An exposed aspartate, one of a pair that follows a loop cysteine, marked the site studied here on the scavenger receptor cysteine-rich (SRCR) domain of a protein from the starfish Patiria pectinifera. The binder was an antibody Fv.

Target sequence: IRLALDDSSSNLPKGRVEIVYNGVWGRICGTDWDLNDANVLCRQLYNSTAESVHSFKNGSGPILLSNFKCTGSESNIFDCTHNPWGDYTCDDADAAVVCR

Starting binder: VH: DVQLQESGPSLVKPSQTLSLTCSVTGDSVSSRYWSWIRKFPGNRLEYMGFVDREGDTDYNPSLKSRISITRDTSKNQYYLDLNSVTTEDTATYYCANRQGLYWGQGTLVTVSA VL: DIVLTQSPATLSVTPGNSVSLSCRASQSVRIDLHWYQQKSHESPRLLIKYAIMSLSGIPSRFSGSGSGTDFTLSINSVETEDFGMYFCQQDKSDNRTFGGGTKLEIK

A model of the two together, with the target as the first chain:
């Protein structure tokens, strides 16, 4: 899992969440993506907290996961409840985050 | 169960504004990204633009000076306005969701004097 | 703009034979390449997304391959219902573009 960092001149790590499954990089649907989810990810990637949840449009690659339900205390984002790995339709912005 | 249907005039004179309506059933117009695509004589398809869930738009740069895509959530419809048309705008116009999973049946619009 | 070039423009085939349709991009679109079918008097139908991923309900005789700039739609054992136009479409850039299409017709 990684952030596809926005190449705008931000002083904080900011980007779309990208994941890989079976060699294919993809996205997470931003519906129901919230600050608890973002905090877990920022802690995992940068040992920090989320400054904010963000939205990006026009992402690349398929939607591989959806419906994350983190409590905020998990040490790994994949320990959170989420829908199975799959091929999802997402008519919303992509899951994204700004990490401190 | 999402269905889209285009409506509007089939004939428009040059220099006028082409205005079309897409009626959405089976879902809310505010819950998806919605687009307009057109097919010219000779089977060339052109993406025109979309409106997102917040009502913001993204247009094909070649059309951006003439195009407007809007929506009315109370009527569950979204709209295409194309200003200053010429005969080169004659095409079949389709509404579709952004992913291309749901399409209207298309409406032929002819631009002629 | 990213230009998509489809070849051949027309492909005549006897039902039961297999065909391959080509789509070439003017610059890399990675895997953001999708395939549509459009039969006469019908709306476009999405067949393959992200180069290789078939939509639900698409017959298994349709498959996609490729990445970057060169993509192929394969139809194994063409059936009479398959005749029509086939378009590739990219959305790697915000300005989405379509290829010029390949007409698949009965020989």
């Amino acid at each position: 899992i990684r952030l596809a960092l926005d190449d705008s001149s931000s002083n904080l790590p900011k980007g779309r969440v990208e994941i890989v499954y079976n060699g294919v990089w993809g996205r997470i649907c931003g519906t129901d993506w919230d600050l608890n989810d973002a905090n877990v990810l920022c802690r995992q990637l940068y040992n920090s907290t989320a400054e904010s949840v963000h939205s990006f449009k026009n992402g690349s690659g398929p939607i591989l996961l959806s419906n994350f339900k983190c409590t905020g205390s998990e040490s790994n984002i994949f320990d959170c409840t989420h829908n199975p790995w799959g091929d999802y339709t997402c008519d919303d912005a992509d899951a994204a985050v700004v990490c401190r | 169960d999402v269905q889209l249907q285009e409506s509007g005039p089939s004939l428009v004179k040059p220099s006028q504004t082409l205005s079309l309506t897409c009626s959405v059933t089976g879902d809310s117009v505010s819950s998806r990204y919605w687009s307009w695509i057109r097919k010219f004589p000779g089977n060339r398809l052109e993406y025109m633009g979309f409106v997102d869930r917040e009502g913001d738009t993204d247009y094909n740069p070649s059309l951006k000076s003439r195009i407007s895509i809007t929506r009315d959530t109370s009527k569950n419809q979204y709209y295409l306005d194309l200003n200053s048309v010429t005969t080169e705008d004659t095409a079949t116009y389709y509404c579709a969701n952004r992913q291309g999973l749901y399409w209207g049946q298309g409406t032929l619009v002819t631009v002629s004097a | 703009d990213i230009v998509l070039t489809q070849s051949p423009a027309t492909l005549s085939v006897t039902p039961g034979n297999s065909v391959s349709l080509s789509c070439r991009a003017s610059q890399s679109v990675r895997i953001d390449l999708h395939w549509y079918q459009q039969k006469s008097h019908e709306s476009p139908r999405l067949l393959i997304k992200y180069a290789i991923m078939s939509l639900s309900g698409i017959p298994s005789r349709f498959s996609g391959s490729g990445s970057g700039t060169d993509f192929t739609l394969s139809i194994n054992s063409v059936e009479t219902e398959d005749f029509g136009m086939y378009f590739c479409q990219q959305d790697k850039s915000d300005n989405r573009t379509f290829g010029g299409g390949t007409k698949l017709e009965i020989k």

Every structure and outcome described here was predicted by a structural model, and none was verified by experiment. Numbering runs sequentially along each chain and follows no antibody convention. Binder residues are labelled heavy or light.

In the starting complex, that aspartate, target D91, met heavy R32, Y33 and Q99, while its neighbour D92 formed a salt bridge with heavy R53. Heavy D52 and D56 paired with target K57. Light D32 and Y50 covered the target loop from S60 to P62, and light K49 paired with target D87. Each candidate was made from the template, meaning the best design so far.

The first candidate carried heavy Y33R + D52N + L101I and light Y50T. Where these mutations were made, predicted affinity slipped, and the template was kept. Heavy Y33 had rested against target D91 and D92, heavy D52 had paired with target K57, and heavy L101 had touched target T89. Light Y50 had lain over target G61 and P62 and hydrogen-bonded to target R27. The candidate could not be placed reliably. Losing two aromatic rings and a charge pair was a plausible cause, but no single mutation could be blamed.

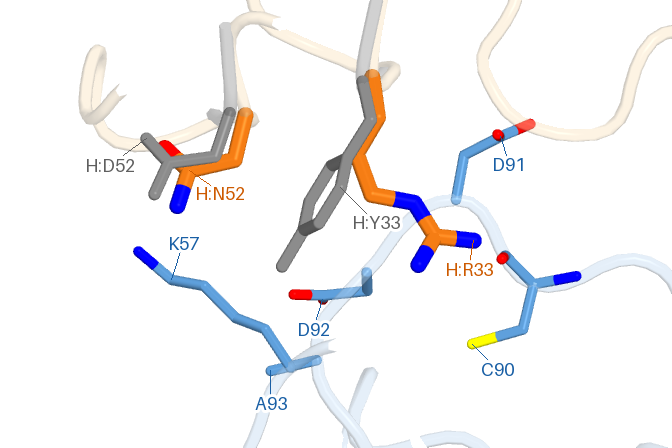
Heavy Y33R + D52N laid onto the template's pose near target K57 and C90 to A93, with old side chains in gray, new ones in orange and target residues in blue. In every panel, a dashed line is a polar contact in that particular model; only those that persist from model to model count as bonds in the text.

After heavy D58E, the binder was predicted to bind more tightly. The aspartate had only grazed target N58, whereas the glutamate formed a hydrogen bond with it. One extra methylene probably brought the same charge within reach of the asparagine. This candidate became the template.

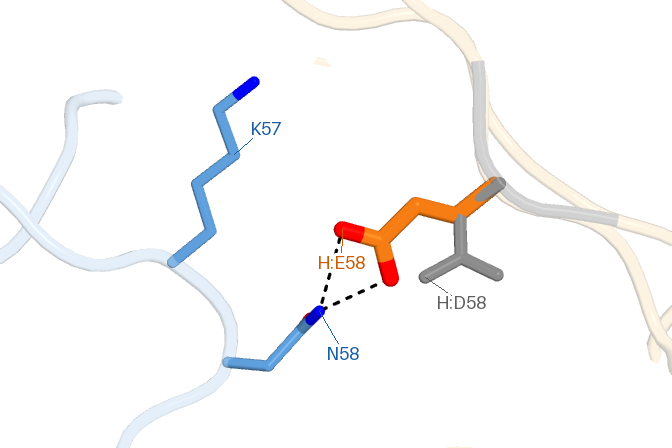
Heavy D58E beside target K57 and N58.

With light D32S adopted, the target was expected to be held more weakly. The aspartate had lain against target S60 and hydrogen-bonded both to it and to the backbone of target G61. With serine, the binder took a different pose, in which the new residue bonded to the backbone of target N11. The shift suggested that the aspartate helped to hold the light chain in register with the loop, and it was retained.

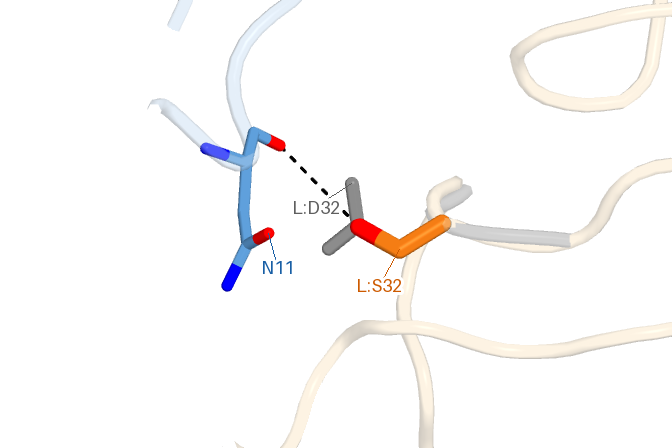
Light D32S near target N11, with the old binder laid onto the new pose.

Where heavy E54Q was made, computed affinity fell. The glutamate had made only marginal contact with target K57, yet its neutral counterpart left the complex without a dependable pose. Charges attract beyond touching distance, so the carboxylate may have helped to accommodate the lysine, although the contacts alone did not explain the loss. The template stood.

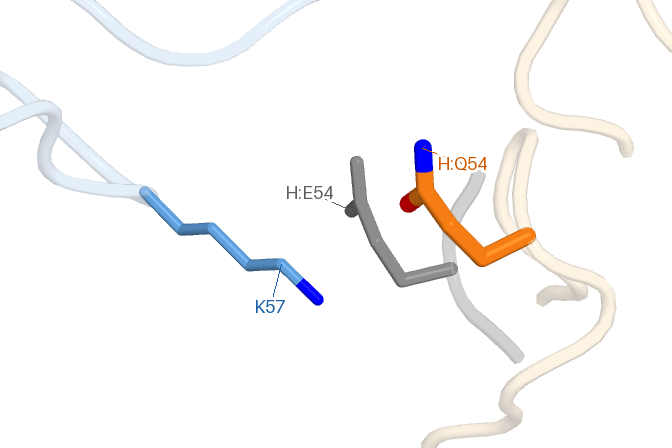
Heavy E54Q shown with target K57.

After heavy Q99L and light R30H + K49H + I52F, the modelled binder bound more tightly. Heavy 99 gave up a hydrogen bond to the backbone of target C90 and settled against target T89 and D91. Light 49, a framework position, exchanged its salt bridge with target D87 for a hydrogen bond and close packing. Light F52 just reached target V24, and light 30 lost its faint contact with target S60. Elsewhere, the backbone of heavy Y33 gained a hydrogen bond to target D91, while light Y50 lost one to the backbone of target G61. A closer fit may have outweighed the lost polar bonds, though the credit could not be divided. All four mutations entered the template.

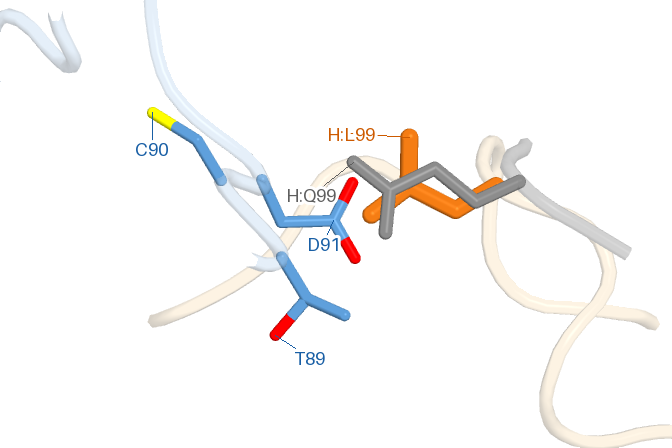
Heavy Q99L beside target T89, C90 and D91.

With heavy S31Y + D52E + R53H and light D94T adopted, the target was predicted to be held far more weakly. No trustworthy pose emerged. In the template, heavy D52 and R53 had made salt bridges with target K57 and D92, while heavy S31 and light D94 had merely brushed the target. Histidine is shorter than arginine and mostly uncharged, so it was probably a poor partner for target D92, but the other mutations may have contributed. None was kept.

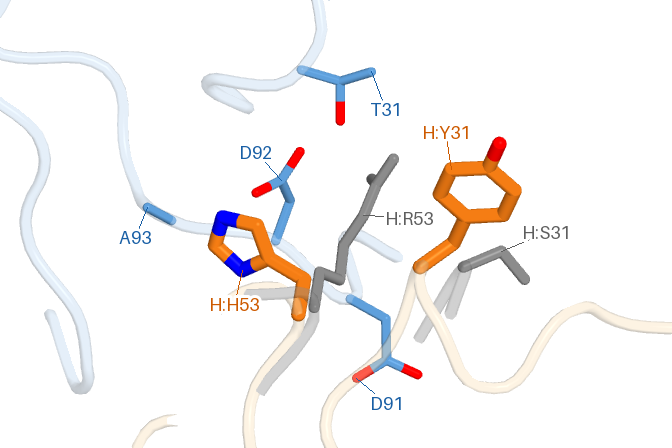
Heavy R53H + S31Y laid onto the template's pose near target T31, D91, D92 and A93.

Where light H30K was introduced, predicted affinity declined. The histidine had no lasting contact with the target, and the lysine only skimmed target S60, as the original arginine had. So small a difference in contacts did not account for the result. Histidine stayed in the template.

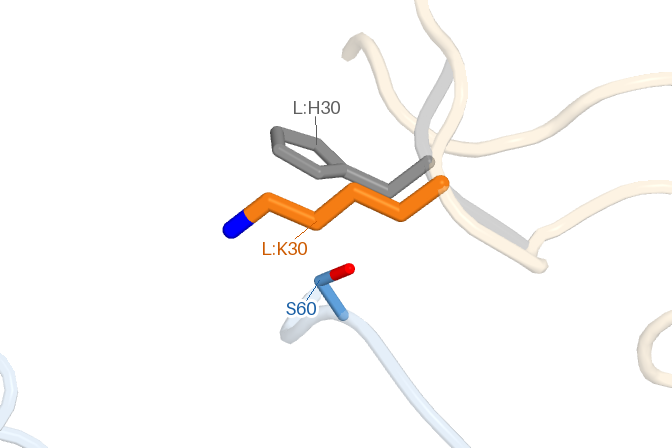
Light H30K near target S60.

After heavy L101F, the binder was expected to bind more loosely. Both side chains lay against target T89, and light Y50 regained its hydrogen bond to the backbone of target G61. The larger, flatter ring found no additional partner and may have fitted the space less well than leucine, which was retained.

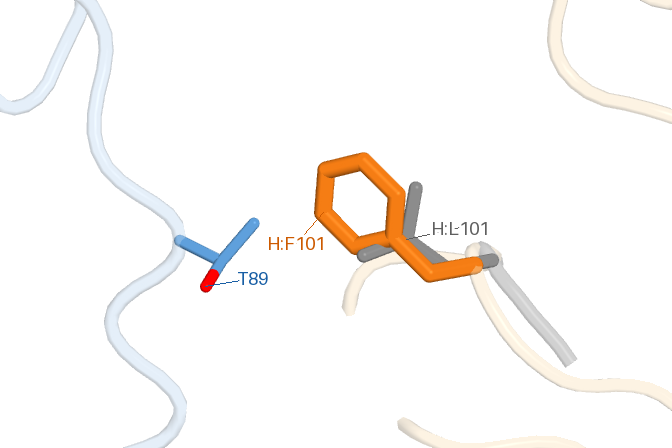
Heavy L101F beside target T89.

With light M53W in place, the computed hold on the target weakened. Methionine had touched target P62 and D87. Tryptophan kept the contact with target D87 and reached target L64 and G86, but left the proline, while light Y50 again recovered its bond to target G61. A flexible chain spanning target P62 and D87 apparently suited this spot better than a broad, rigid ring. The template was unchanged.

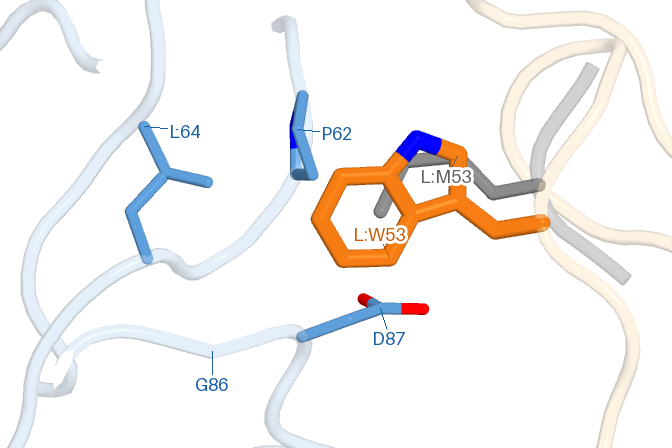
Light M53W among target P62, L64, G86 and D87.

Where light D91T was made, predicted affinity climbed sharply. Neither residue made steady contact with the target, so direct interactions offered no explanation. Removing a negative charge may have eased repulsion from an aspartate-rich site, or threonine may have better supported the shape of the third light-chain binding loop. This candidate became the template.

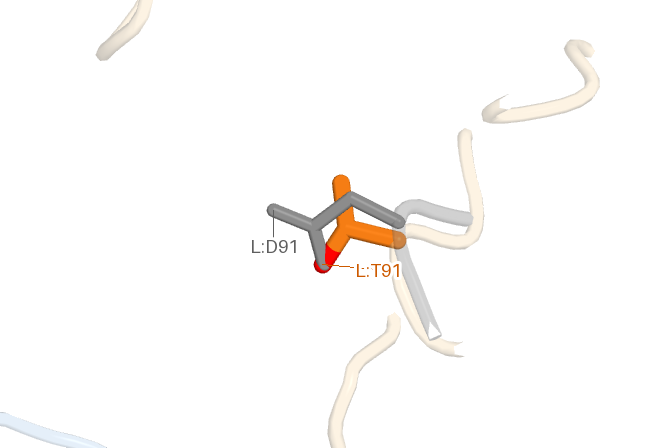
Light D91T, with no target residue close enough to be drawn.

After heavy R53K + D56E + L99Q and light S54Q, the binder was predicted to bind far more loosely. Heavy K53 preserved the salt bridge with target D92, and light 54 still only grazed target D87. Heavy 56 lost its slight contact with target K57. Heavy Q99 bonded to the backbone of target C90 and still touched target T89, but lacked leucine's packing against target C90 and D91. The hydrogen bond from heavy E58 to target N58 also disappeared. Several modest losses may have added up, and the candidate was set aside.

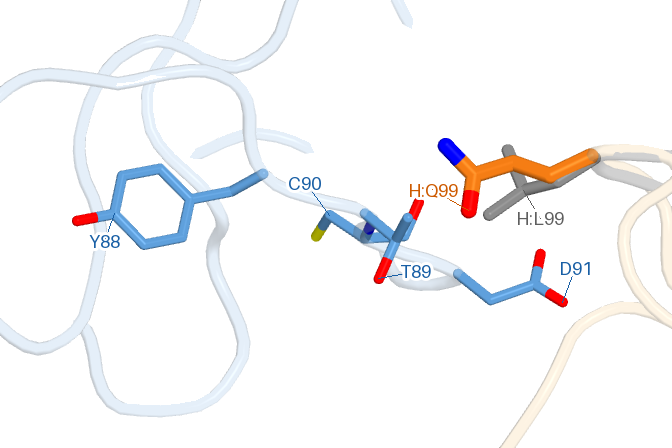
Heavy L99Q beside target Y88, T89, C90 and D91.

With light D32E adopted, the target was expected to be held far more weakly. Glutamate still touched target S60 and bonded to the backbone of target G61, but the hydrogen bond to the serine was gone, and light I31 came away from target P62. New contacts from heavy D52 to target K57 and from light Y50 to target G61 did not compensate. Together with the serine candidate, this suggested that light 32 needed both a carboxylate and the short reach of aspartate. The template stood.

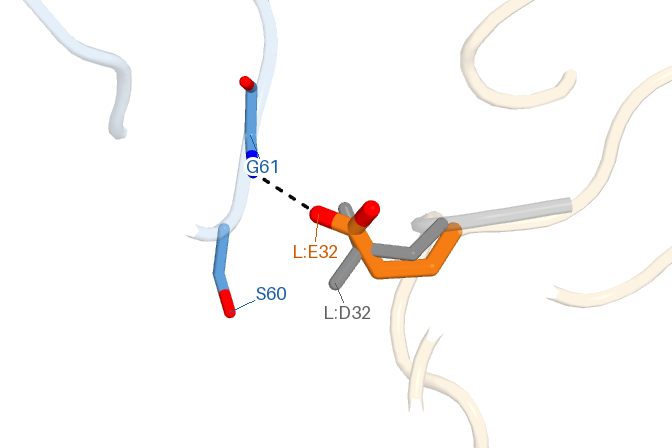
Light D32E beside target S60 and G61.

Where heavy R53G was made, computed affinity dropped steeply. Arginine had both packed against target D92 and formed a salt bridge with it, and glycine, lacking a side chain, did neither. Because the mutation came alone, it pointed to this pairing as a main support of the interface, although added loop flexibility may also have mattered. Arginine was kept.

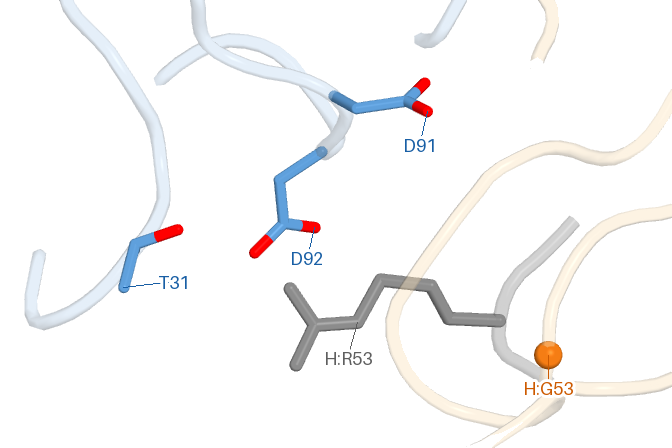
Heavy R53G near target T31, D91 and D92.

After heavy L99Q alone, the modelled binder bound more loosely. Leucine had lain along target T89, C90 and D91, whereas glutamine engaged only the cysteine, touching it and bonding to its backbone. This reversal isolated one of the four mutations adopted together earlier and supported a contribution from leucine, which remained. A nonpolar side chain was apparently worth more here than a hydrogen bond, perhaps because an amide must shed water before it can form one.

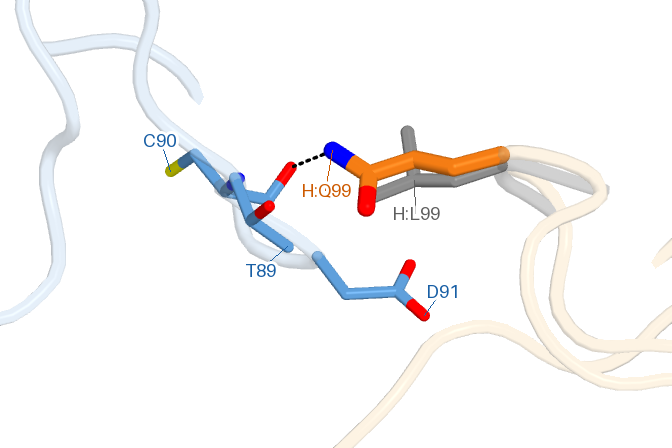
Heavy L99Q shown with target T89, C90 and D91.

With heavy L99Q and light H49K + M53K + S54L in place, the predicted hold on the target became far weaker. The candidate had no reliable pose, so its new contacts were unknown. Besides removing the heavy-chain leucine, it replaced light H49 and M53, both of which had pressed against target D87, and light S54, which had lain at the edge of that residue. Placing two lysines near an aspartate evidently did not rescue the combination, and the template was retained.

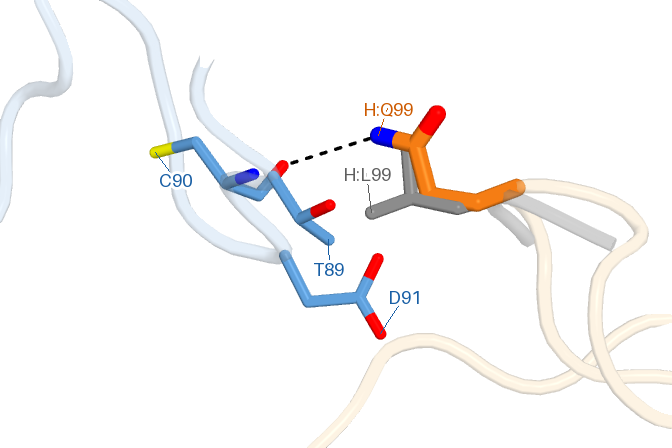
Heavy L99Q near target T89, C90 and D91.

Where heavy S31P + Y33L + L99Y and light D32E were made, expected affinity fell greatly. Again the binder could not be positioned with confidence. Heavy Y33 had touched target K57, D91 and D92 and made hydrogen bonds with target D91 and A93, so its replacement put much at risk. Proline might also have bent the loop, and tyrosine might have crowded heavy 99. Light D32E had been very costly alone, however, so the heavy-chain mutations could not be judged separately. None was carried forward.

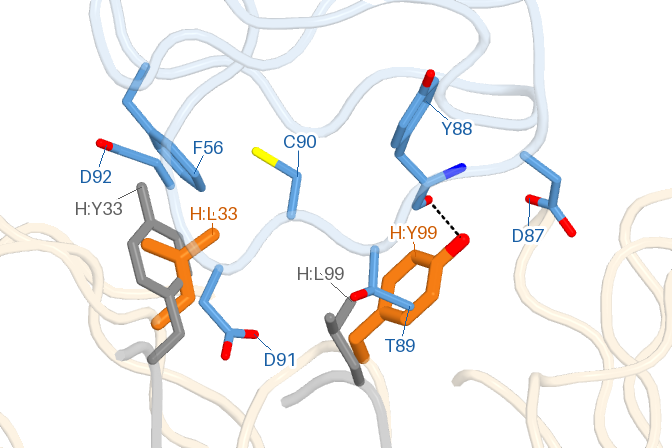
Heavy L99Y + Y33L laid onto the template's pose near target F56 and D87 to D92.

After heavy E58D + L99Q and light I31M + T91S, the binder was predicted to bind far more loosely. Shortening heavy 58 removed its hydrogen bond to target N58, mirroring the earlier gain. Heavy Q99 this time kept the packing along target T89 to D91 and added a backbone bond, light M31 reached target V24 as well as P62, and light 91 still had no steady contact. The contacts explained the size of the loss poorly. Two mutations undid favourable changes, and a third altered a position already known to matter indirectly. The template was kept.

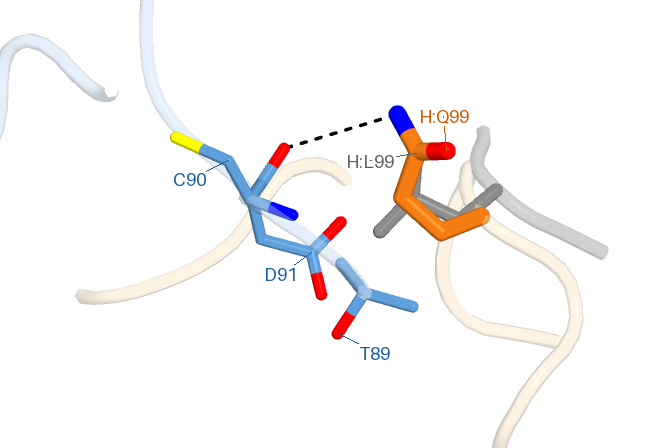
Heavy L99Q alongside target T89, C90 and D91.

The best design was therefore the template established by light D91T, carrying heavy D58E + Q99L and light R30H + K49H + I52F + D91T. It was predicted to bind far more tightly than the starting binder, and its interface was modelled with confidence.

Final binder: VH: DVQLQESGPSLVKPSQTLSLTCSVTGDSVSSRYWSWIRKFPGNRLEYMGFVDREGDTEYNPSLKSRISITRDTSKNQYYLDLNSVTTEDTATYYCANRLGLYWGQGTLVTVSA VL: DIVLTQSPATLSVTPGNSVSLSCRASQSVHIDLHWYQQKSHESPRLLIHYAFMSLSGIPSRFSGSGSGTDFTLSINSVETEDFGMYFCQQTKSDNRTFGGGTKLEIK

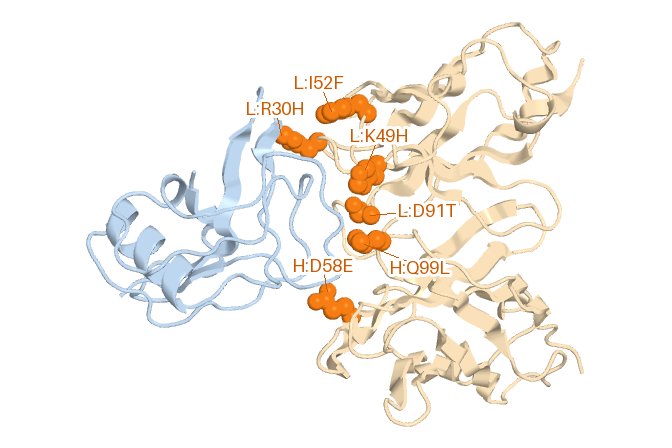
The whole final complex, with the target in pale blue, the binder in pale orange and side chains that differ from the start as orange spheres.

The predictions favoured a binder that met the target's T89 to D92 stretch with both charge and shape. That meant a long, positive side chain at heavy 53 for target D92, and leucines at heavy 99 and 101 against the preceding residues. Tyrosine at heavy 33 covered both target aspartates, though it was never tested alone. Near target K57 and N58, the preferred surface was acidic, with heavy D52 making the salt bridge, heavy E54 close by and glutamate at heavy 58 long enough to reach the asparagine.

On the light chain, the predictions favoured aspartate at 32 for target S60 and G61, flexible methionine at 53 between target P62 and D87, and threonine over aspartate at 91, despite its lack of steady target contact. Light Y50 and H49 completed that face, with their individual worth unresolved. The predictions argued against stripping the side chain from heavy 53, neutralising heavy 54, returning glutamine to heavy 99, altering the reach of light 32, placing lysine at light 30, and putting bulky rings at heavy 101 or light 53.